Side-chain substitutions in a minibinder against an ESAT-6-like protein

Our target was an ESAT-6-like protein from Actinomycetes: MIQAELAELETLSRKLGTCSGEVEDLKRALTSLISTTTWSGGAAERFRHAWEGQFRPALDGLARELVNASQEVDRRKVALDHAGN

The starting minibinder was: SSDEDKILKAILKLERLDEYLASLLYEFLSYFNDDDDEDEDDESSDEDAESYKRYARLYFKMFRKASELLELYQQLAESEDEEKEEKEEEKKSS

In silico complex, binder last:
């Protein structure tokens, strides 16, 4: 059923976009929480360094790719809709 | 403390997000899998394989980073617990 498949594709596109928003929200929350810590010492410095230098950029890339995947699903939905005309 | 609870909860949400991403990857693949159609050629397979490899690579990258971050956080929490125990021992001896 084309209408059911279109609804499934729309739902998947929205889930991917929502997941991207959740990644960004977690990135922002952790950035704020970590920046306000009063931790000191080598373990604390390693933790903050890993967050700033490695983890934050990885979350940025993931959020971008989730938007790209959402758009890919939407393109498939549009193509399917055109074929059903 | 409140800040430590918030950081732990955020890291645990990242772990749950890893599980959700795995289910999204599986669902995403179902729309690019042709169900063993023997007529399909390599050109269509190449584009689908490239998208799959990129998405899978980002998923595994996030999974390793979330586990690494959790390990570093647990080391910090363990160090703070040792300092608290030392202070409590000092109080008992006085």

Every structure and binding effect you will meet here was computed, and none was measured.

We began with L69F, in the binder's second helix, where leucine lay against the target's F47, W51 and F55. Predicted affinity was essentially unchanged. Phenylalanine reached the same aromatic residues, which suggests room for a ring but no reward for it. The starting design remained the baseline.

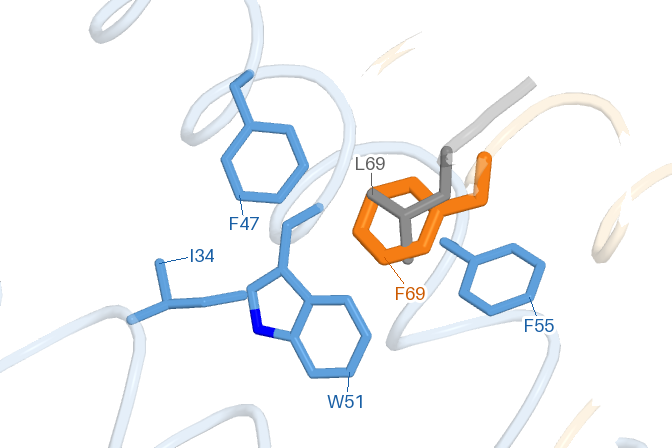
L69F beside target I34, F47, W51 and F55, with the old side chain gray, the new one orange and target residues blue. Dashes in these pictures mark polar contacts in a single prediction; a bond that most other predictions lack is treated as absent in the text.

Round two tried L14S in the first helix, where leucine touched target L26, F55 and L59. The predicted effect was negative, and the binder could not be placed reliably. A small, polar serine probably left those hydrophobic residues poorly covered.

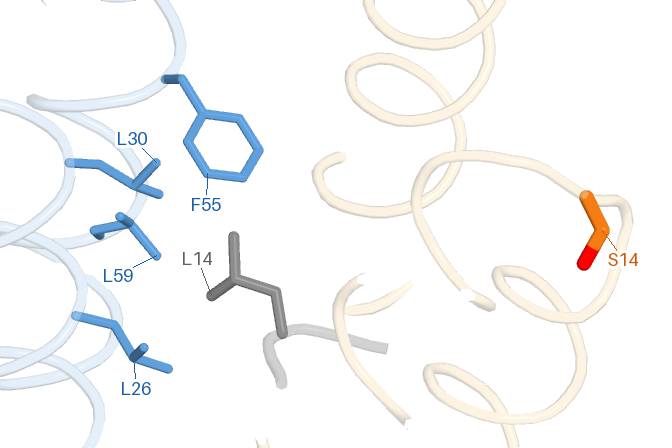
L14S laid onto the baseline pose, with target L26, L30, F55 and L59.

Next came M62R, in the second helix, replacing a methionine that met target F55, L59 and L62. This was expected to enhance affinity. Arginine lay against target G61 and formed a salt bridge with target E65, and that charge pairing may have outweighed the lost hydrophobic contacts. M62R entered the baseline.

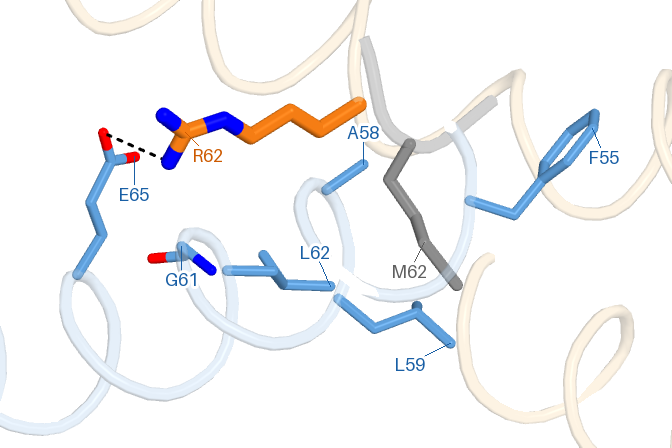
M62R with target F55, L59, G61, L62 and E65.

Round four combined L24I+L76Y. In the first helix, L24 touched target K15, L16 and C19; in the second, L76 touched target W39, A43, R46 and F47. Predicted affinity decreased sharply, and no trustworthy pose emerged. Isoleucine branches close to the backbone and tyrosine is bulky, so either could have spoiled the fit.

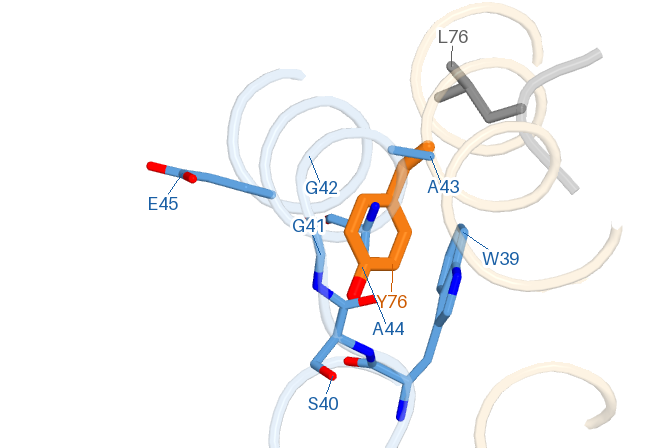
L76Y laid onto the baseline pose, with target residues W39 through E45.

We then returned to L69F, now alongside R62, with the leucine still facing target F47, W51 and F55. The predicted effect was neutral. The ring kept those partners, again suggesting that either hydrophobic side chain would serve, and the baseline retained leucine.

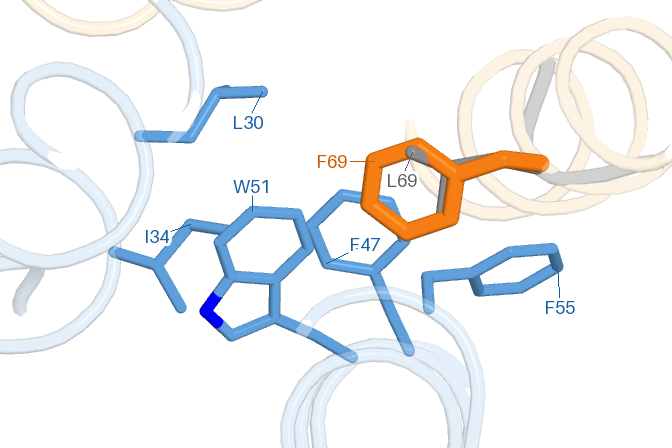
L69F with target L30, I34, F47, W51 and F55.

Round six brought L14K+D34S. Binder L14 rested against target L26 and L59, while D34, in a binder loop, had no lasting partner on the target. The pair was expected to hurt, and its pose was uncertain. A charge among leucines is the likelier culprit, in keeping with L14S, although the loop substitution was never tested alone.

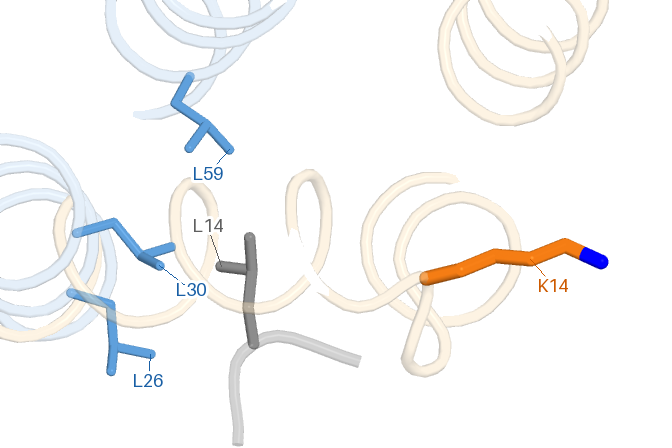
L14K laid onto the baseline pose, with target L26, L30 and L59.

In round seven, A66V replaced a second-helix alanine that made no consistent contact with the target. Predicted affinity increased. Valine only grazed target F55, hardly enough to explain the gain. Elsewhere, binder I7 regained its contact with target W39 and binder F28 reached target E72, so perhaps the helices settled differently. We carried A66V forward.

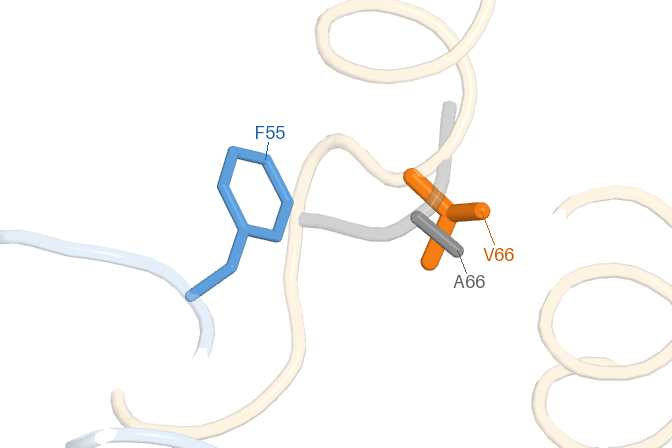
A66V with target F55.

Now consider E27M, in the first helix, where glutamate leaned against target L12. This substitution was expected to reduce affinity. Methionine still touched that leucine, while binder L58 lost contact with target E65. The glutamate had paired with target K15 in the starting design, so its charge may have mattered, but the contacts give no clear explanation.

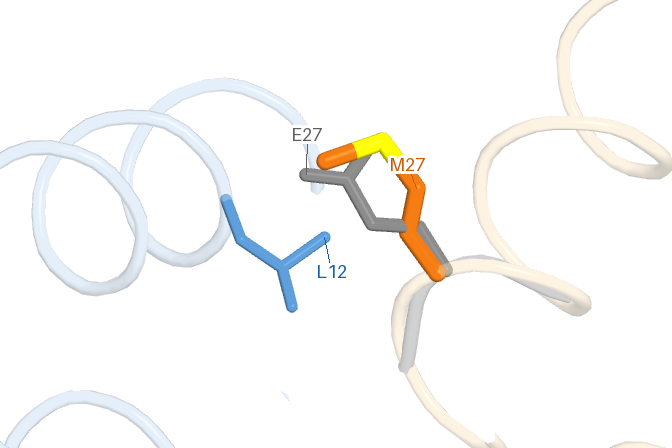
E27M with target L12.

Round nine tested F32K, near the end of the first helix, where the ring lay against target E72, V73 and R76. The predicted effect was negative. Lysine found no steady partner, and neighboring binder Y31 lost its hydrogen bond to target E8. A flexible, charged chain probably could not replace the ring's broad surface, especially near an arginine.

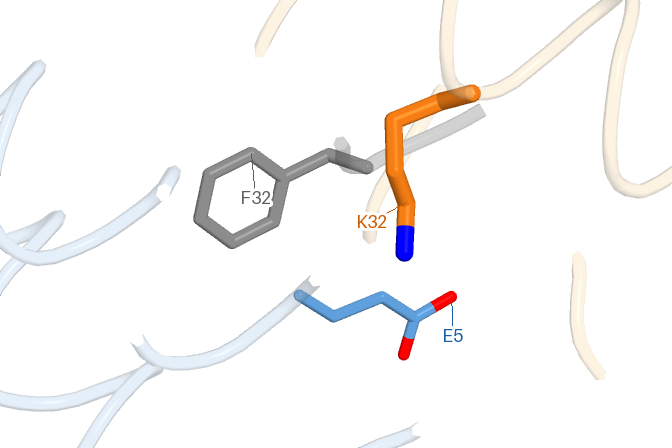
F32K with target E5, the old binder laid onto the new pose.

With L58Y we moved to a second-helix leucine that touched target E65 and L66. Predicted affinity decreased. Tyrosine made no persistent contact with the target, suggesting that its long, rigid ring could not occupy the space that suited leucine.

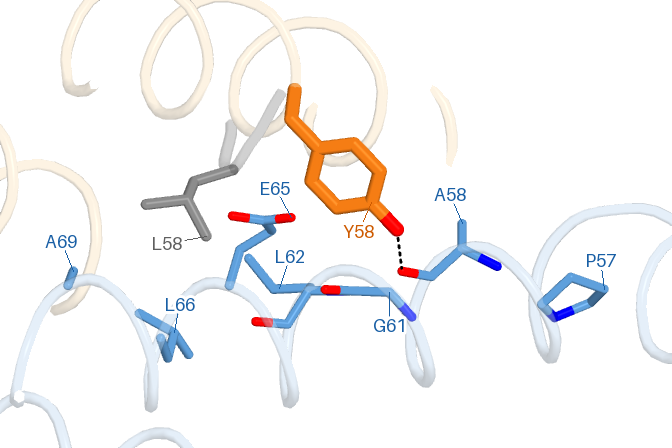
L58Y with nearby target residues, including L62, E65, L66 and A69.

Round eleven was L14P, at the leucine then nestled against target L26, L30 and L59. This was expected to hurt badly, and the complex had no dependable pose. Like serine and lysine, proline gave up leucine's hydrophobic reach. It also lacks the backbone hydrogen a helix needs, which may explain the larger loss.

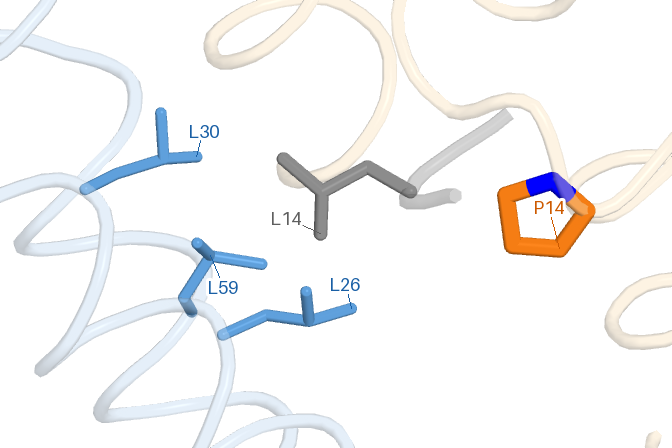
L14P laid onto the baseline pose, with target L26, L30 and L59.

Round twelve paired F28V+K65I. In the first helix, F28 touched target A69, E72 and V73; in the second, K65 only brushed target F55. The predicted effect was strongly positive. Valine turned to target L12 and L16, isoleucine met target A58, L59 and L62, and binder D48 gained a salt bridge with target R76. Isoleucine plausibly suited that hydrophobic stretch better than a charge, and the smaller valine may have let the helices sit closer. We cannot divide the credit, and both joined the baseline.

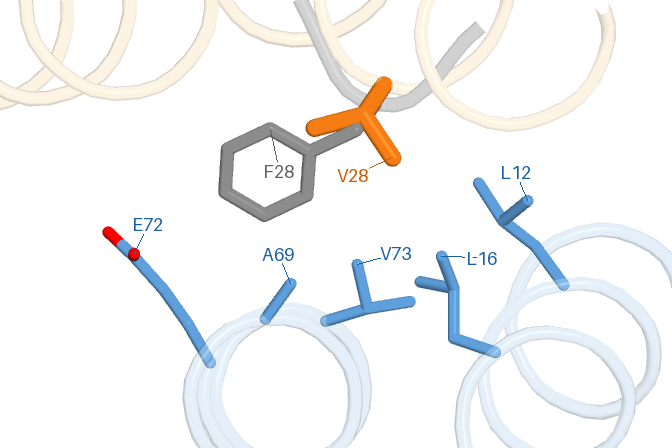
F28V with target L12, L16, A69, E72 and V73.

Next was Y55H, in the second helix. Tyrosine touched target A69 and E72 and hydrogen-bonded to that glutamate. The substitution was expected to reduce affinity. Yet histidine kept both partners and the hydrogen bond, so its contacts do not explain the loss. The smaller ring may have covered less surface, and binder V28 also shifted from target L16 toward V73.

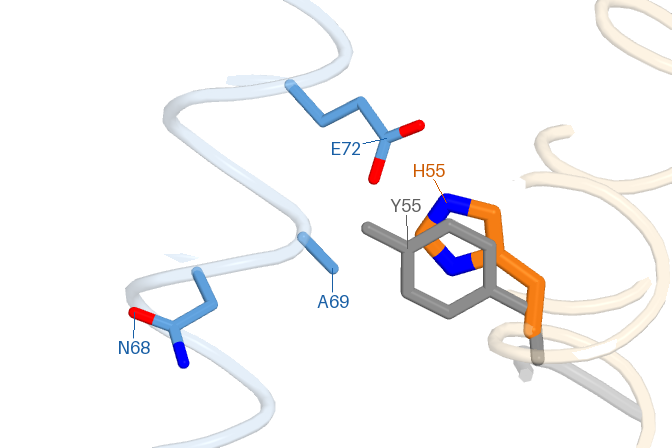
Y55H with target N68, A69 and E72.

Round fourteen changed the second helix with L69Q+L76F. Binder L69 faced target F47, W51 and F55, and binder L76 faced target W39, A43, A44 and F47. Predicted affinity decreased steeply, with no reliable placement for either new side chain. A polar amide may have been unwelcome where leucine and phenylalanine both worked. A ring at 76 may also have crowded the target, as suspected for tyrosine, but neither substitution was isolated.

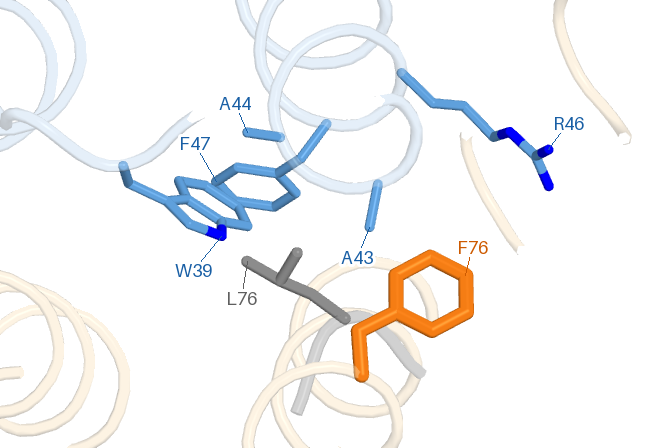
L76F with target W39, A43, A44, R46 and F47.

Then came I11R+E68M. In the first helix, I11 touched target L30; in the second, E68 lay against target F55 and hydrogen-bonded to target Q54. The predicted effect was strongly negative, and the pose was unresolved. The pair put a charge beside a leucine and removed a hydrogen-bonding group, and either could have been costly.

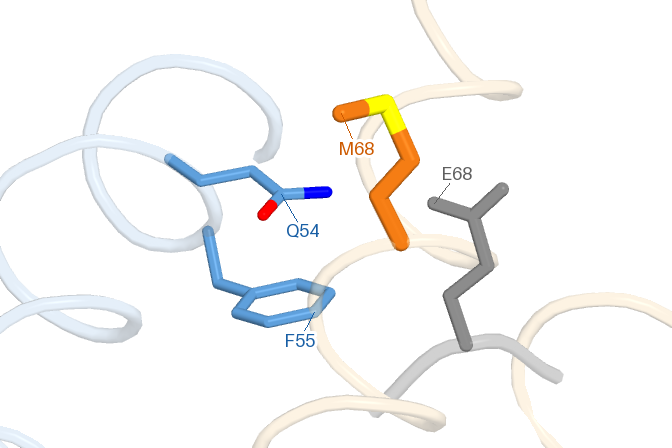
E68M laid onto the baseline pose, with target Q54 and F55.

In round sixteen, Y73L replaced a second-helix tyrosine that rested against target W39 and F47. This was expected to hurt. Leucine kept target F47 and reached L30 but lost W39, while binder L69 slipped away from target F47. The larger ring probably spanned this aromatic surface better.

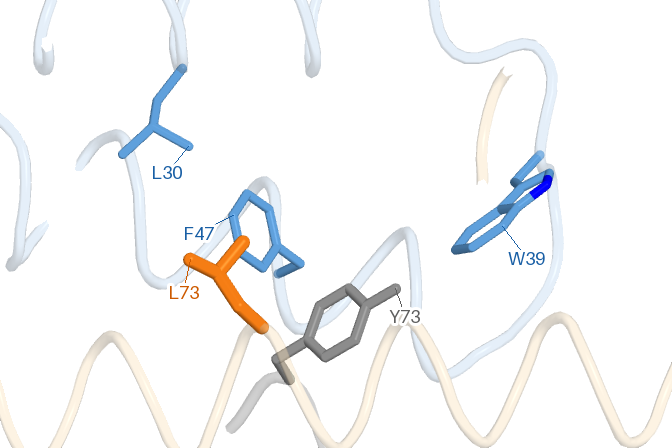
Y73L with target L30, W39 and F47.

Round seventeen tried L72F next door, where leucine touched target F47 and F55. Predicted affinity stayed about level. Phenylalanine held both contacts and added target A50, so the extra bulk apparently fitted without offering an advantage. The baseline kept leucine.

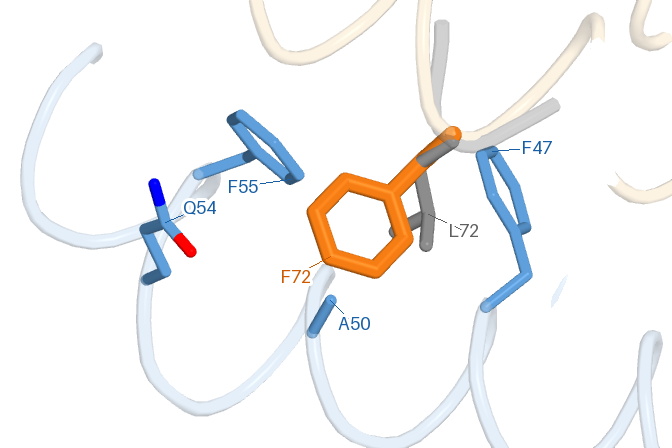
L72F with target F47, A50, Q54 and F55.

The best design overall was therefore the one from round twelve, carrying F28V+M62R+K65I+A66V. Its predicted affinity was far above that of the starting design, and its interface was modelled with confidence.

Its sequence was: SSDEDKILKAILKLERLDEYLASLLYEVLSYFNDDDDEDEDDESSDEDAESYKRYARLYFKRFRIVSELLELYQQLAESEDEEKEEKEEEKKSS

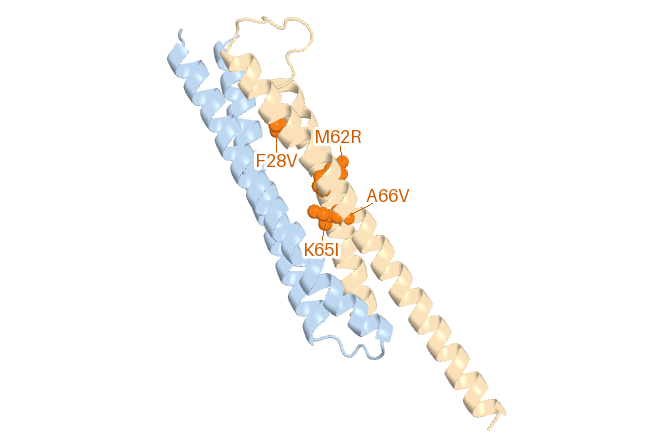
The whole final complex, with the target pale blue, the binder pale orange and the side chains that differ from the start as orange spheres.

So what does this target want? The predictions favored hydrophobic cover along its helices. On the binder's first helix, that meant leucine at 14, against target L26 and L59, and an aromatic ring at 32, against target E72 and R76. On the second, it meant leucine at 58, tyrosine at 55 and 73, and either leucine or phenylalanine at 69 and 72, facing the target's aromatic patch around F47 and F55. Valine at 28 and isoleucine at 65 were favored as a pair, and valine was preferred to alanine at 66.

Polar side chains had their places too. The predictions preferred glutamate to methionine at binder position 27, and arginine to methionine at 62, although in the final model it was binder K61 that paired with target E65. Binder D48 and R54 met opposite charges at target R76 and E72, while binder Y31 and E68 hydrogen-bonded to target E8 and Q54.

As for what to avoid, the predictions argued against serine or proline at binder position 14, lysine at 32, tyrosine at 58, and smaller side chains at 55 and 73. More tentatively, because these came only in pairs, they disfavored polar or charged residues at 11, 14 and 69, isoleucine at 24, methionine at 68 and aromatic rings at 76.